# Improving a nanobody against an XRE family regulator, one trial at a time

The target is an XRE family transcriptional regulator from Enterobacterales; the chain shown may be a single domain of it. Proteins of this family typically bind DNA through a helix-turn-helix fold.

Target sequence: MERSKEYDFEVGSDNVFSDLNLPNSESLKLKADLAIQIITTIKKMGLNQAEAGKRMHLPQARVSALYNGKFFNMSEKKLMDCLNRLGYDIEIVVKPSHEFLGRRTLFIPAHS

The binder is a nanobody, a single antibody domain that reaches its target mainly through three loops, CDR1, CDR2 and CDR3. Both chains are numbered sequentially from their first residue.

Starting binder sequence: EVQLVESGGGLVQAGGSLRLSCVASGISSSLYFMAWYRQPPGNERDWVATILGDDTDYADSVKGRFTVSRDNAKNTLYLQMNSLEPEDTATYYCWDVRNGIWGQGTLVTVSS

Computed backbone of the complex, before any changes:
Amino acid sequence: MERSKEYDFEVGSDNVFSDLNLPNSESLKLKADLAIQIITTIKKMGLNQAEAGKRMHLPQARVSALYNGKFFNMSEKKLMDCLNRLGYDIEIVVKPSHEFLGRRTLFIPAHS
Amino acid sequence: EVQLVESGGGLVQAGGSLRLSCVASGISSSLYFMAWYRQPPGNERDWVATILGDDTDYADSVKGRFTVSRDNAKNTLYLQMNSLEPEDTATYYCWDVRNGIWGQGTLVTVSS
Repeated sequence: MERSKEYDFEVGSDNVFSDLNLPNSESLKLKADLAIQIITTIKKMGLNQAEAGKRMHLPQARVSALYNGKFFNMSEKKLMDCLNRLGYDIEIVVKPSHEFLGRRTLFIPAHS
Repeated sequence: EVQLVESGGGLVQAGGSLRLSCVASGISSSLYFMAWYRQPPGNERDWVATILGDDTDYADSVKGRFTVSRDNAKNTLYLQMNSLEPEDTATYYCWDVRNGIWGQGTLVTVSS
């Protein structure tokens, strides 16, 4: 039995996450913020995509996918691993939320 | 909430030019991490170009012919398309990568 992909596009469906109003919208936003930091760091280091791929242990096609915004299939863990390989420590701070549903946000200090 | 509205599509002869616009509206809308995709008839959406801050990246098939730009005062993303070919025929979408929001698309038809 073939396993389906994580999700399929149906004819007439625009955005599965928006249509379903799932909590994954916060995960997508965190992934985008992680990707922004990865890309910004690669450019600060003067690496091309092939060199960045070697540094992060990613195929160049995956690095290209970061640049074109196609990272929904990458886990948050994988994106954090990329930052670790680029020389970042990642500290996770858990605080009580004032909202019904807590958020996950990325904070980058001004000196990074 | 953020809304994206594309415009500027139409019928153009091969070798011609078009400029697409993507107007973002909504509170705190940002054009910091945006992409253009296109969907040729009967095919999946293909990446065209990305803008991240001041940096731009392009698919090989459009390099040198297409230019992405942004006017923050107008909250508008542009795609300048020169030297159009029949293979460029598609519905063009802008995508706010951080918010996960697609526009509704604008059809570009390139005739020979």

The site on the target is mostly helical. I36 and I39 offer a greasy surface, D33 carries a negative charge, and K29 and K43 carry positive ones. Beside them, L66, Y67 and N68 lead into a loop formed by G69, K70 and F71.

In the starting model, the binder's Y32 and F33 (CDR1) lie against the target's I36, and F33 also meets F71. In CDR2, T50 hydrogen-bonds to the backbone of Y67, L52 covers I36 and I39, and D55 forms a salt bridge with K43. In CDR3, W95 and V97 sit against G69, with W95 also meeting F72 and V97 meeting F71, while R98 pairs with D33. Two framework residues, Y37 and W47, meet the target around N68.

Nothing here was measured: the structures are computed, and so are the outcomes, each inferred from how a prediction model rated one interface against another. In every trial, swaps were made on the best design so far.

**Trial 1.** The swaps were S to N at position 30 and F to W at position 33, both in CDR1. The variant is expected to be a much weaker binder, so the starting design stayed in place. S30 had no steady contact with the target, whereas F33 lay against I36 and F71. No reliable placement emerged for the variant. One possible reason is that tryptophan was too bulky for the space phenylalanine had filled.

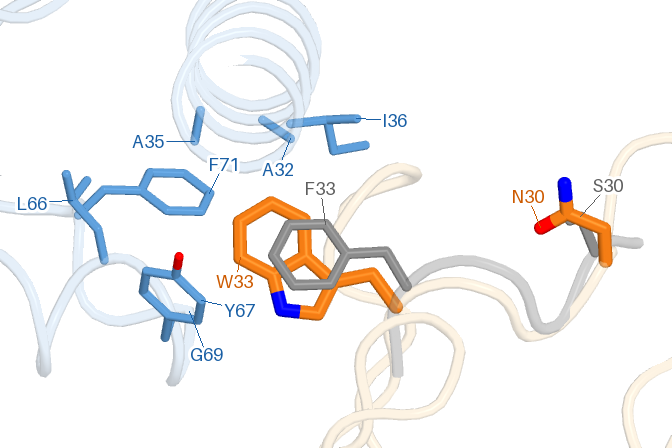
F to W at position 33 and S to N at position 30, with the old side chains in gray, the new ones in orange and target residues including I36, G69 and F71 in blue. Dashes in these pictures mark polar contacts in a single prediction; a bond that most other predictions lack is treated as absent in the text.

**Trial 2.** This trial paired D to V at position 57 in CDR2 with W to I at position 95 in CDR3. The result is expected to be a much weaker binder and was set aside. D57 had only grazed the target's K43 and Y67, while W95 had rested on G69 and F72. The model gave no dependable pose. Isoleucine lacks tryptophan's broad aromatic surface, which may have mattered, though the two swaps cannot be separated.

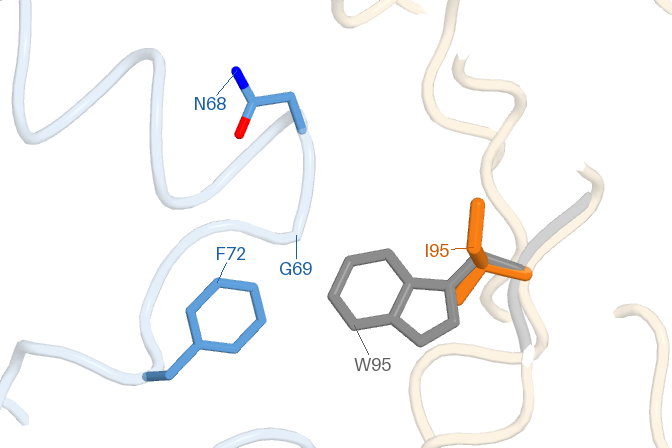
W to I at position 95, laid onto the earlier design's pose near the target's N68, G69 and F72.

**Trial 3.** Y became V at position 32 in CDR1, and D became H at position 55 in CDR2. Together they are expected to give a weaker binder, and the best design so far was kept. Y32 had covered the target's I36, and D55 had held K43 through a salt bridge. The variant's own contacts could not be read with confidence. Histidine cannot supply the negative charge that suits K43, which probably contributed.

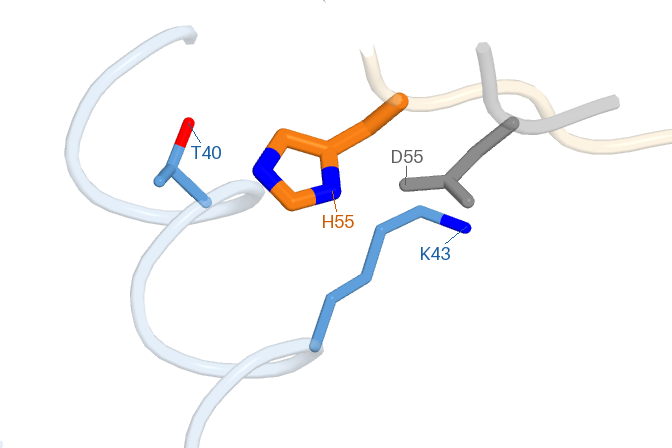
D to H at position 55, beside the target's T40 and K43.

**Trial 4.** Here F was changed to Y at position 33, and D to A at position 55. The pair is expected to be a weaker binder, so neither swap was carried forward. F33 had met the target's I36 and F71, and D55 had paired with K43. Where the new side chains settle remains uncertain. Alanine has no charge to offer K43, a likely part of the loss; the trial does not show how much the tyrosine added.

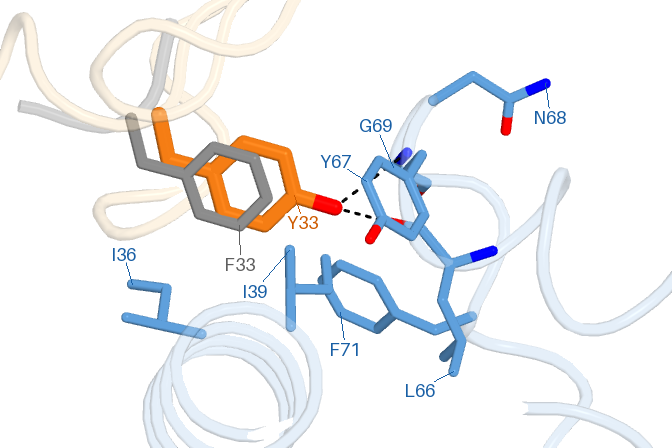
F to Y at position 33, among target residues including I36, Y67 and F71.

**Trial 5.** The swaps were T to W at position 50 in CDR2 and R to Q at position 98 in CDR3. This variant is expected to be a much weaker binder, and it was dropped. T50 had hydrogen-bonded to the backbone of the target's Y67, while R98 had rested on A32 and formed a salt bridge with D33. The prediction did not settle on a pose. Glutamine is polar but uncharged, so the charge pairing with D33 was presumably lost.

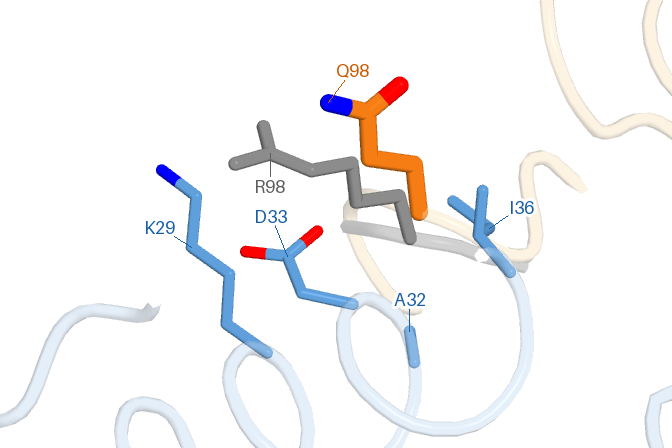
R to Q at position 98, laid onto the earlier design's pose near the target's K29, A32, D33 and I36.

**Trial 6.** Two neighbors in CDR3 changed: V to F at position 97 and R to E at position 98. A much weaker binder is expected, and the starting design remained the best so far. V97 had sat against the target's G69 and F71, and R98 had paired with D33. No trustworthy new contacts were available. Glutamate would place a negative charge near the negative D33, a plausible source of repulsion.

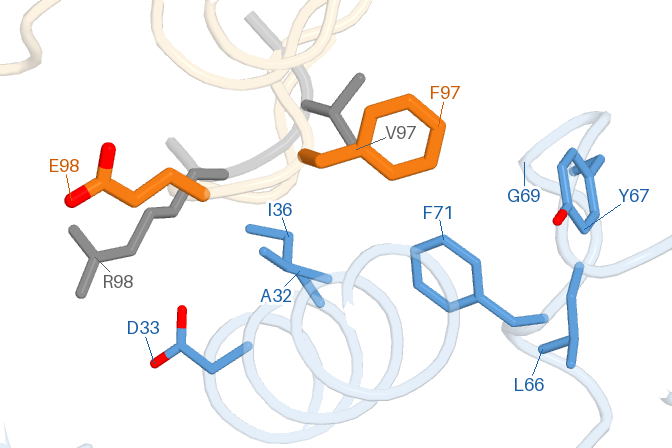
V to F at position 97 and R to E at position 98, near target residues including A32, D33, G69 and F71.

**Trial 7.** T was replaced by W at position 50 in CDR2, and N by W at position 99 in CDR3. The double swap is expected to be a much weaker binder and went no further. T50 had been hydrogen-bonded to the Y67 backbone of the target; N99 had only skimmed K29. The variant's arrangement stayed unclear. Tryptophan is far larger than threonine, so crowding at position 50 is a reasonable guess.

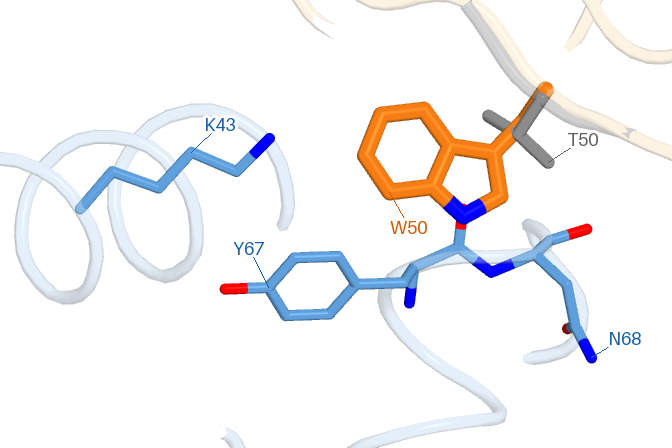
T to W at position 50, laid onto the earlier design's pose beside the target's K43, Y67 and N68.

**Trial 8.** This time F went to V at position 33 and D to Y at position 55. The variant is expected to be a much weaker binder, leaving the best design so far unchanged. Before the swaps, F33 covered the target's I36 and F71, and D55 held K43. The model offered no firm view of what replaced those contacts. Valine is smaller and not aromatic, so it probably filled less of the space between I36 and F71.

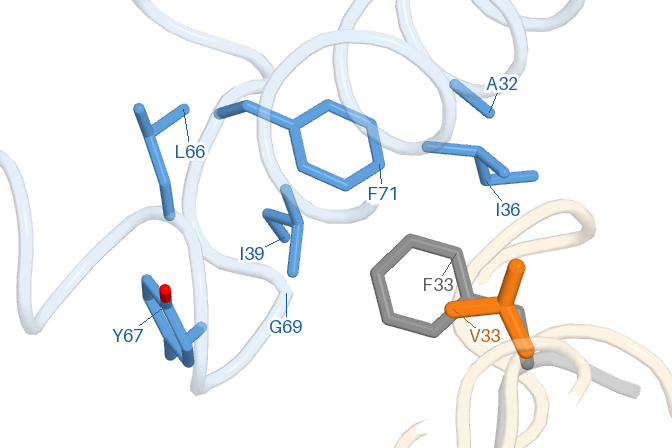
F to V at position 33, among target residues including I36, I39, Y67 and F71.

**Trial 9.** The swaps were F to Y at position 33 in CDR1 and G to P at position 100 in CDR3. They are expected to make a much weaker binder, and both were discarded. F33 had its usual contacts with the target's I36 and F71, while G100 had merely brushed L28. No pose could be relied on afterward. Proline is much stiffer than glycine and may have disturbed the loop, though the tyrosine could also have contributed.

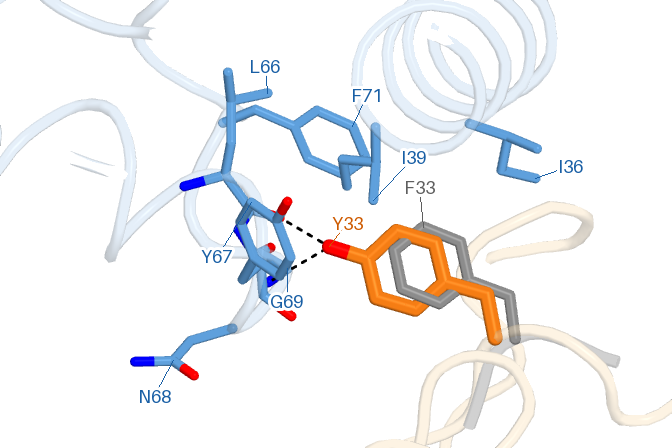
F to Y at position 33, near target residues including I36, L66, N68 and F71.

**Trial 10.** D became I at position 55, and R became E at position 98. This combination is expected to be a much weaker binder, so the starting design was retained. The two original residues had formed salt bridges with the target, D55 with K43 and R98 with D33. The new contacts could not be resolved. Both charge pairings were probably lost, since isoleucine is neutral and glutamate has the same sign as D33.

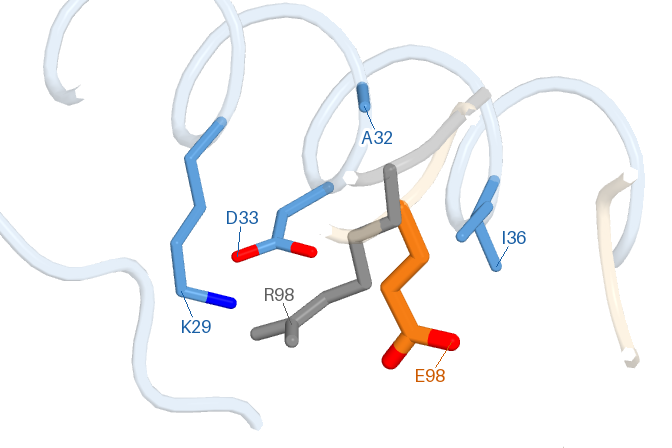
R to E at position 98, beside the target's K29, A32, D33 and I36.

**Trial 11.** F to V at position 33 was combined with D to F at position 57. The outcome is expected to be a much weaker binder, and neither swap was kept. F33 had lain against the target's I36 and F71; D57 had made only slight contact with K43 and Y67. The modelled placement was too uncertain to interpret. Losing the aromatic ring at position 33 may be part of the cause, but the effect of F57 is hidden by its partner.

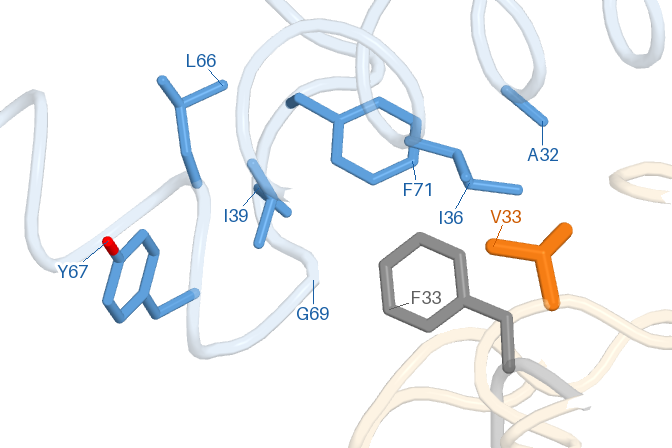
F to V at position 33, near target residues including A32, I36, L66 and F71.

**Trial 12.** Two adjacent CDR1 residues changed, Y to N at position 32 and F to L at position 33. The variant is expected to be a much weaker binder and was not carried forward. Both original side chains had covered the target's I36, with F33 also reaching F71. The prediction left their replacements without a dependable position. Two aromatic rings were removed from a greasy patch, which plausibly weakened it.

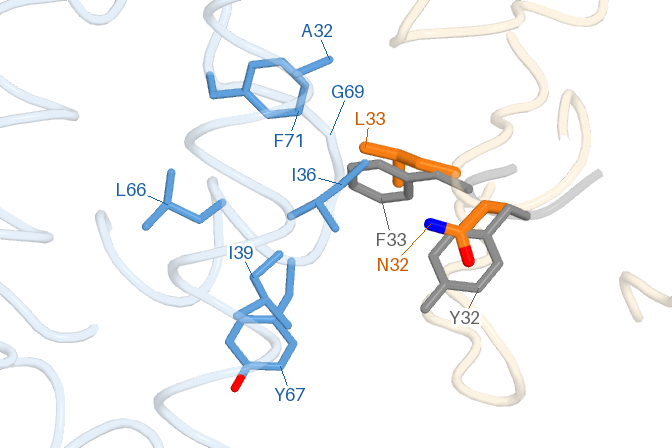
F to L at position 33 and Y to N at position 32, among target residues including I36, I39, G69 and F71.

**Trial 13.** Both swaps fell in CDR2: L to M at position 52 and D to W at position 57. The pair is expected to be a stronger binder, and it became the best design so far. M52 kept L52's contacts with the target's I36 and I39. W57 turned a glancing touch into packing against I39 and Y67, a gain that suits a large aromatic side chain. Elsewhere, R98 gained contact with D33, while V97 lost its contact with G69. The trial does not isolate either swap.

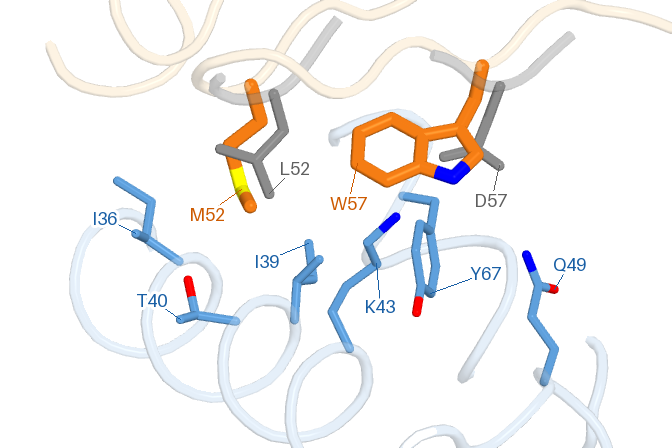
L to M at position 52 and D to W at position 57, near target residues including I36, I39, K43 and Y67.

**Trial 14.** On that new background, V was changed to P at position 97 and I to M at position 101, both in CDR3. The result is expected to be a much stronger binder and was carried forward. P97 met the target's G69 as well as F71, where V97 had met only F71. W95 gained a hydrogen bond to the G69 backbone, though R98 lost some packing on D33. M101 made no steady contact, and I101 had barely touched S18. Proline's stiffness may have helped the loop, but the whole pose shifted, so the cause is uncertain.

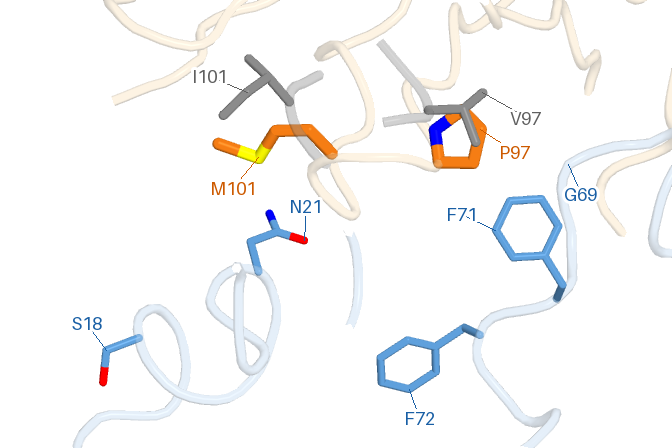
V to P at position 97 and I to M at position 101, near the target's S18, N21, G69, F71 and F72.

**Trial 15.** Two earlier swaps were reversed, W to D at position 57 and P to V at position 97, with M52 and M101 left in place. This is expected to be a much weaker binder, so W57 and P97 stayed. D57 formed a salt bridge with the target's K43 but gave up W57's contacts with I39 and Y67. V97 still met G69 and F71, yet W95 no longer packed on G69. The added charge pairing evidently did not make up for the combined losses.

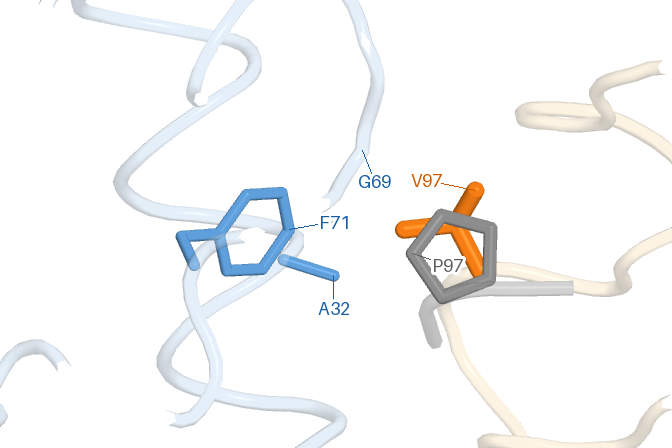
P to V at position 97, beside the target's A32, G69 and F71.

**Trial 16.** The swaps were F to I at position 33 and N to R at position 99. The variant is expected to be a much weaker binder, and the best design so far stood. F33 had been resting on the target's I36 and F71; N99 had only grazed L28 and K29. No secure pose was found for the pair. Isoleucine is greasy but has no aromatic ring, and arginine would bring positive charge near K29; either might have hurt.

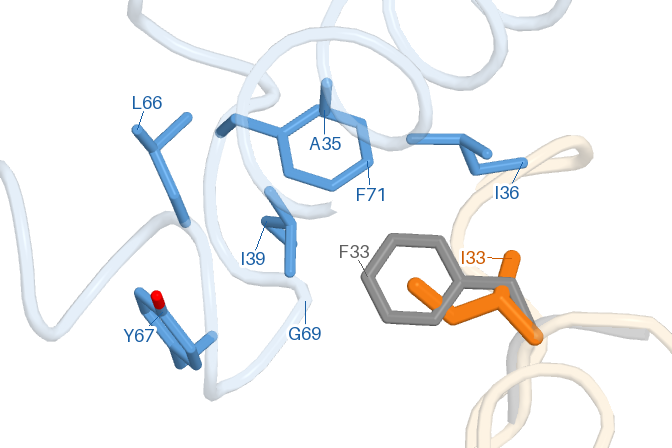
F to I at position 33, laid onto the earlier design's pose near target residues including I36, I39, Y67 and F71.

The overall best is therefore the design from trial 14, which differs from the start by M52, W57, P97 and M101. It is predicted to be a much stronger binder than the starting design, with moderate confidence in its modelled interface.

Final binder sequence: EVQLVESGGGLVQAGGSLRLSCVASGISSSLYFMAWYRQPPGNERDWVATIMGDDTWYADSVKGRFTVSRDNAKNTLYLQMNSLEPEDTATYYCWDPRNGMWGQGTLVTVSS

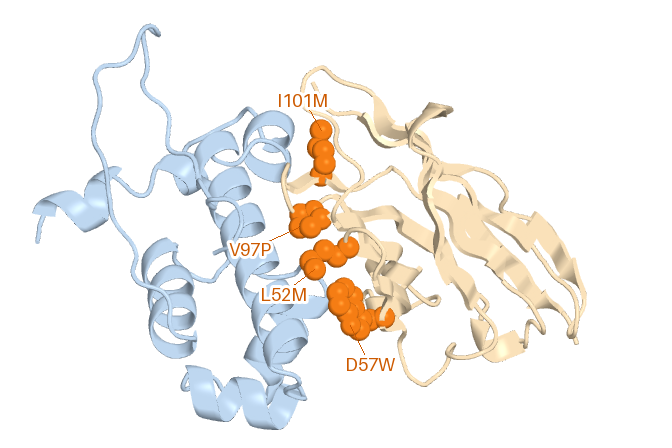
The whole final complex, with the target in pale blue, the binder in pale orange and the side chains that differ from the start as orange spheres.

**What this target wants from a binder**

The predictions favor a greasy, aromatic center flanked by two charge pairings. At position 33, phenylalanine meets the target's I36 and F71, and every variant carrying W, Y, V, L or I there was expected to be weaker. Each had a partner swap, so the preference is consistent but not isolated. Y32 also covers I36, and its two replacements, V and N, fared poorly in company.

Charge should match the target's. A negative side chain at position 55 suits K43, and a positive one at position 98 suits D33. Neutral replacements at either position, or a negative one at 98, always appeared in weaker variants.

In CDR2, the predictions favor keeping the small threonine at position 50, which bonds to the Y67 backbone, and avoiding tryptophan there. Tryptophan looks useful at position 57 instead, against I39 and Y67, while V and F appeared there only in losing pairs. M52 keeps the greasy contact with I36 and I39, but its own benefit is unproven.

In CDR3, W95 and P97 serve the G69 and F71 region. Proline is favored at 97 but not at 100, where it appeared in a much weaker pair. M101 came along with P97 and has no contact that explains a benefit. Y37 and W47 contact the target from the framework but were never varied, so their importance remains an open question.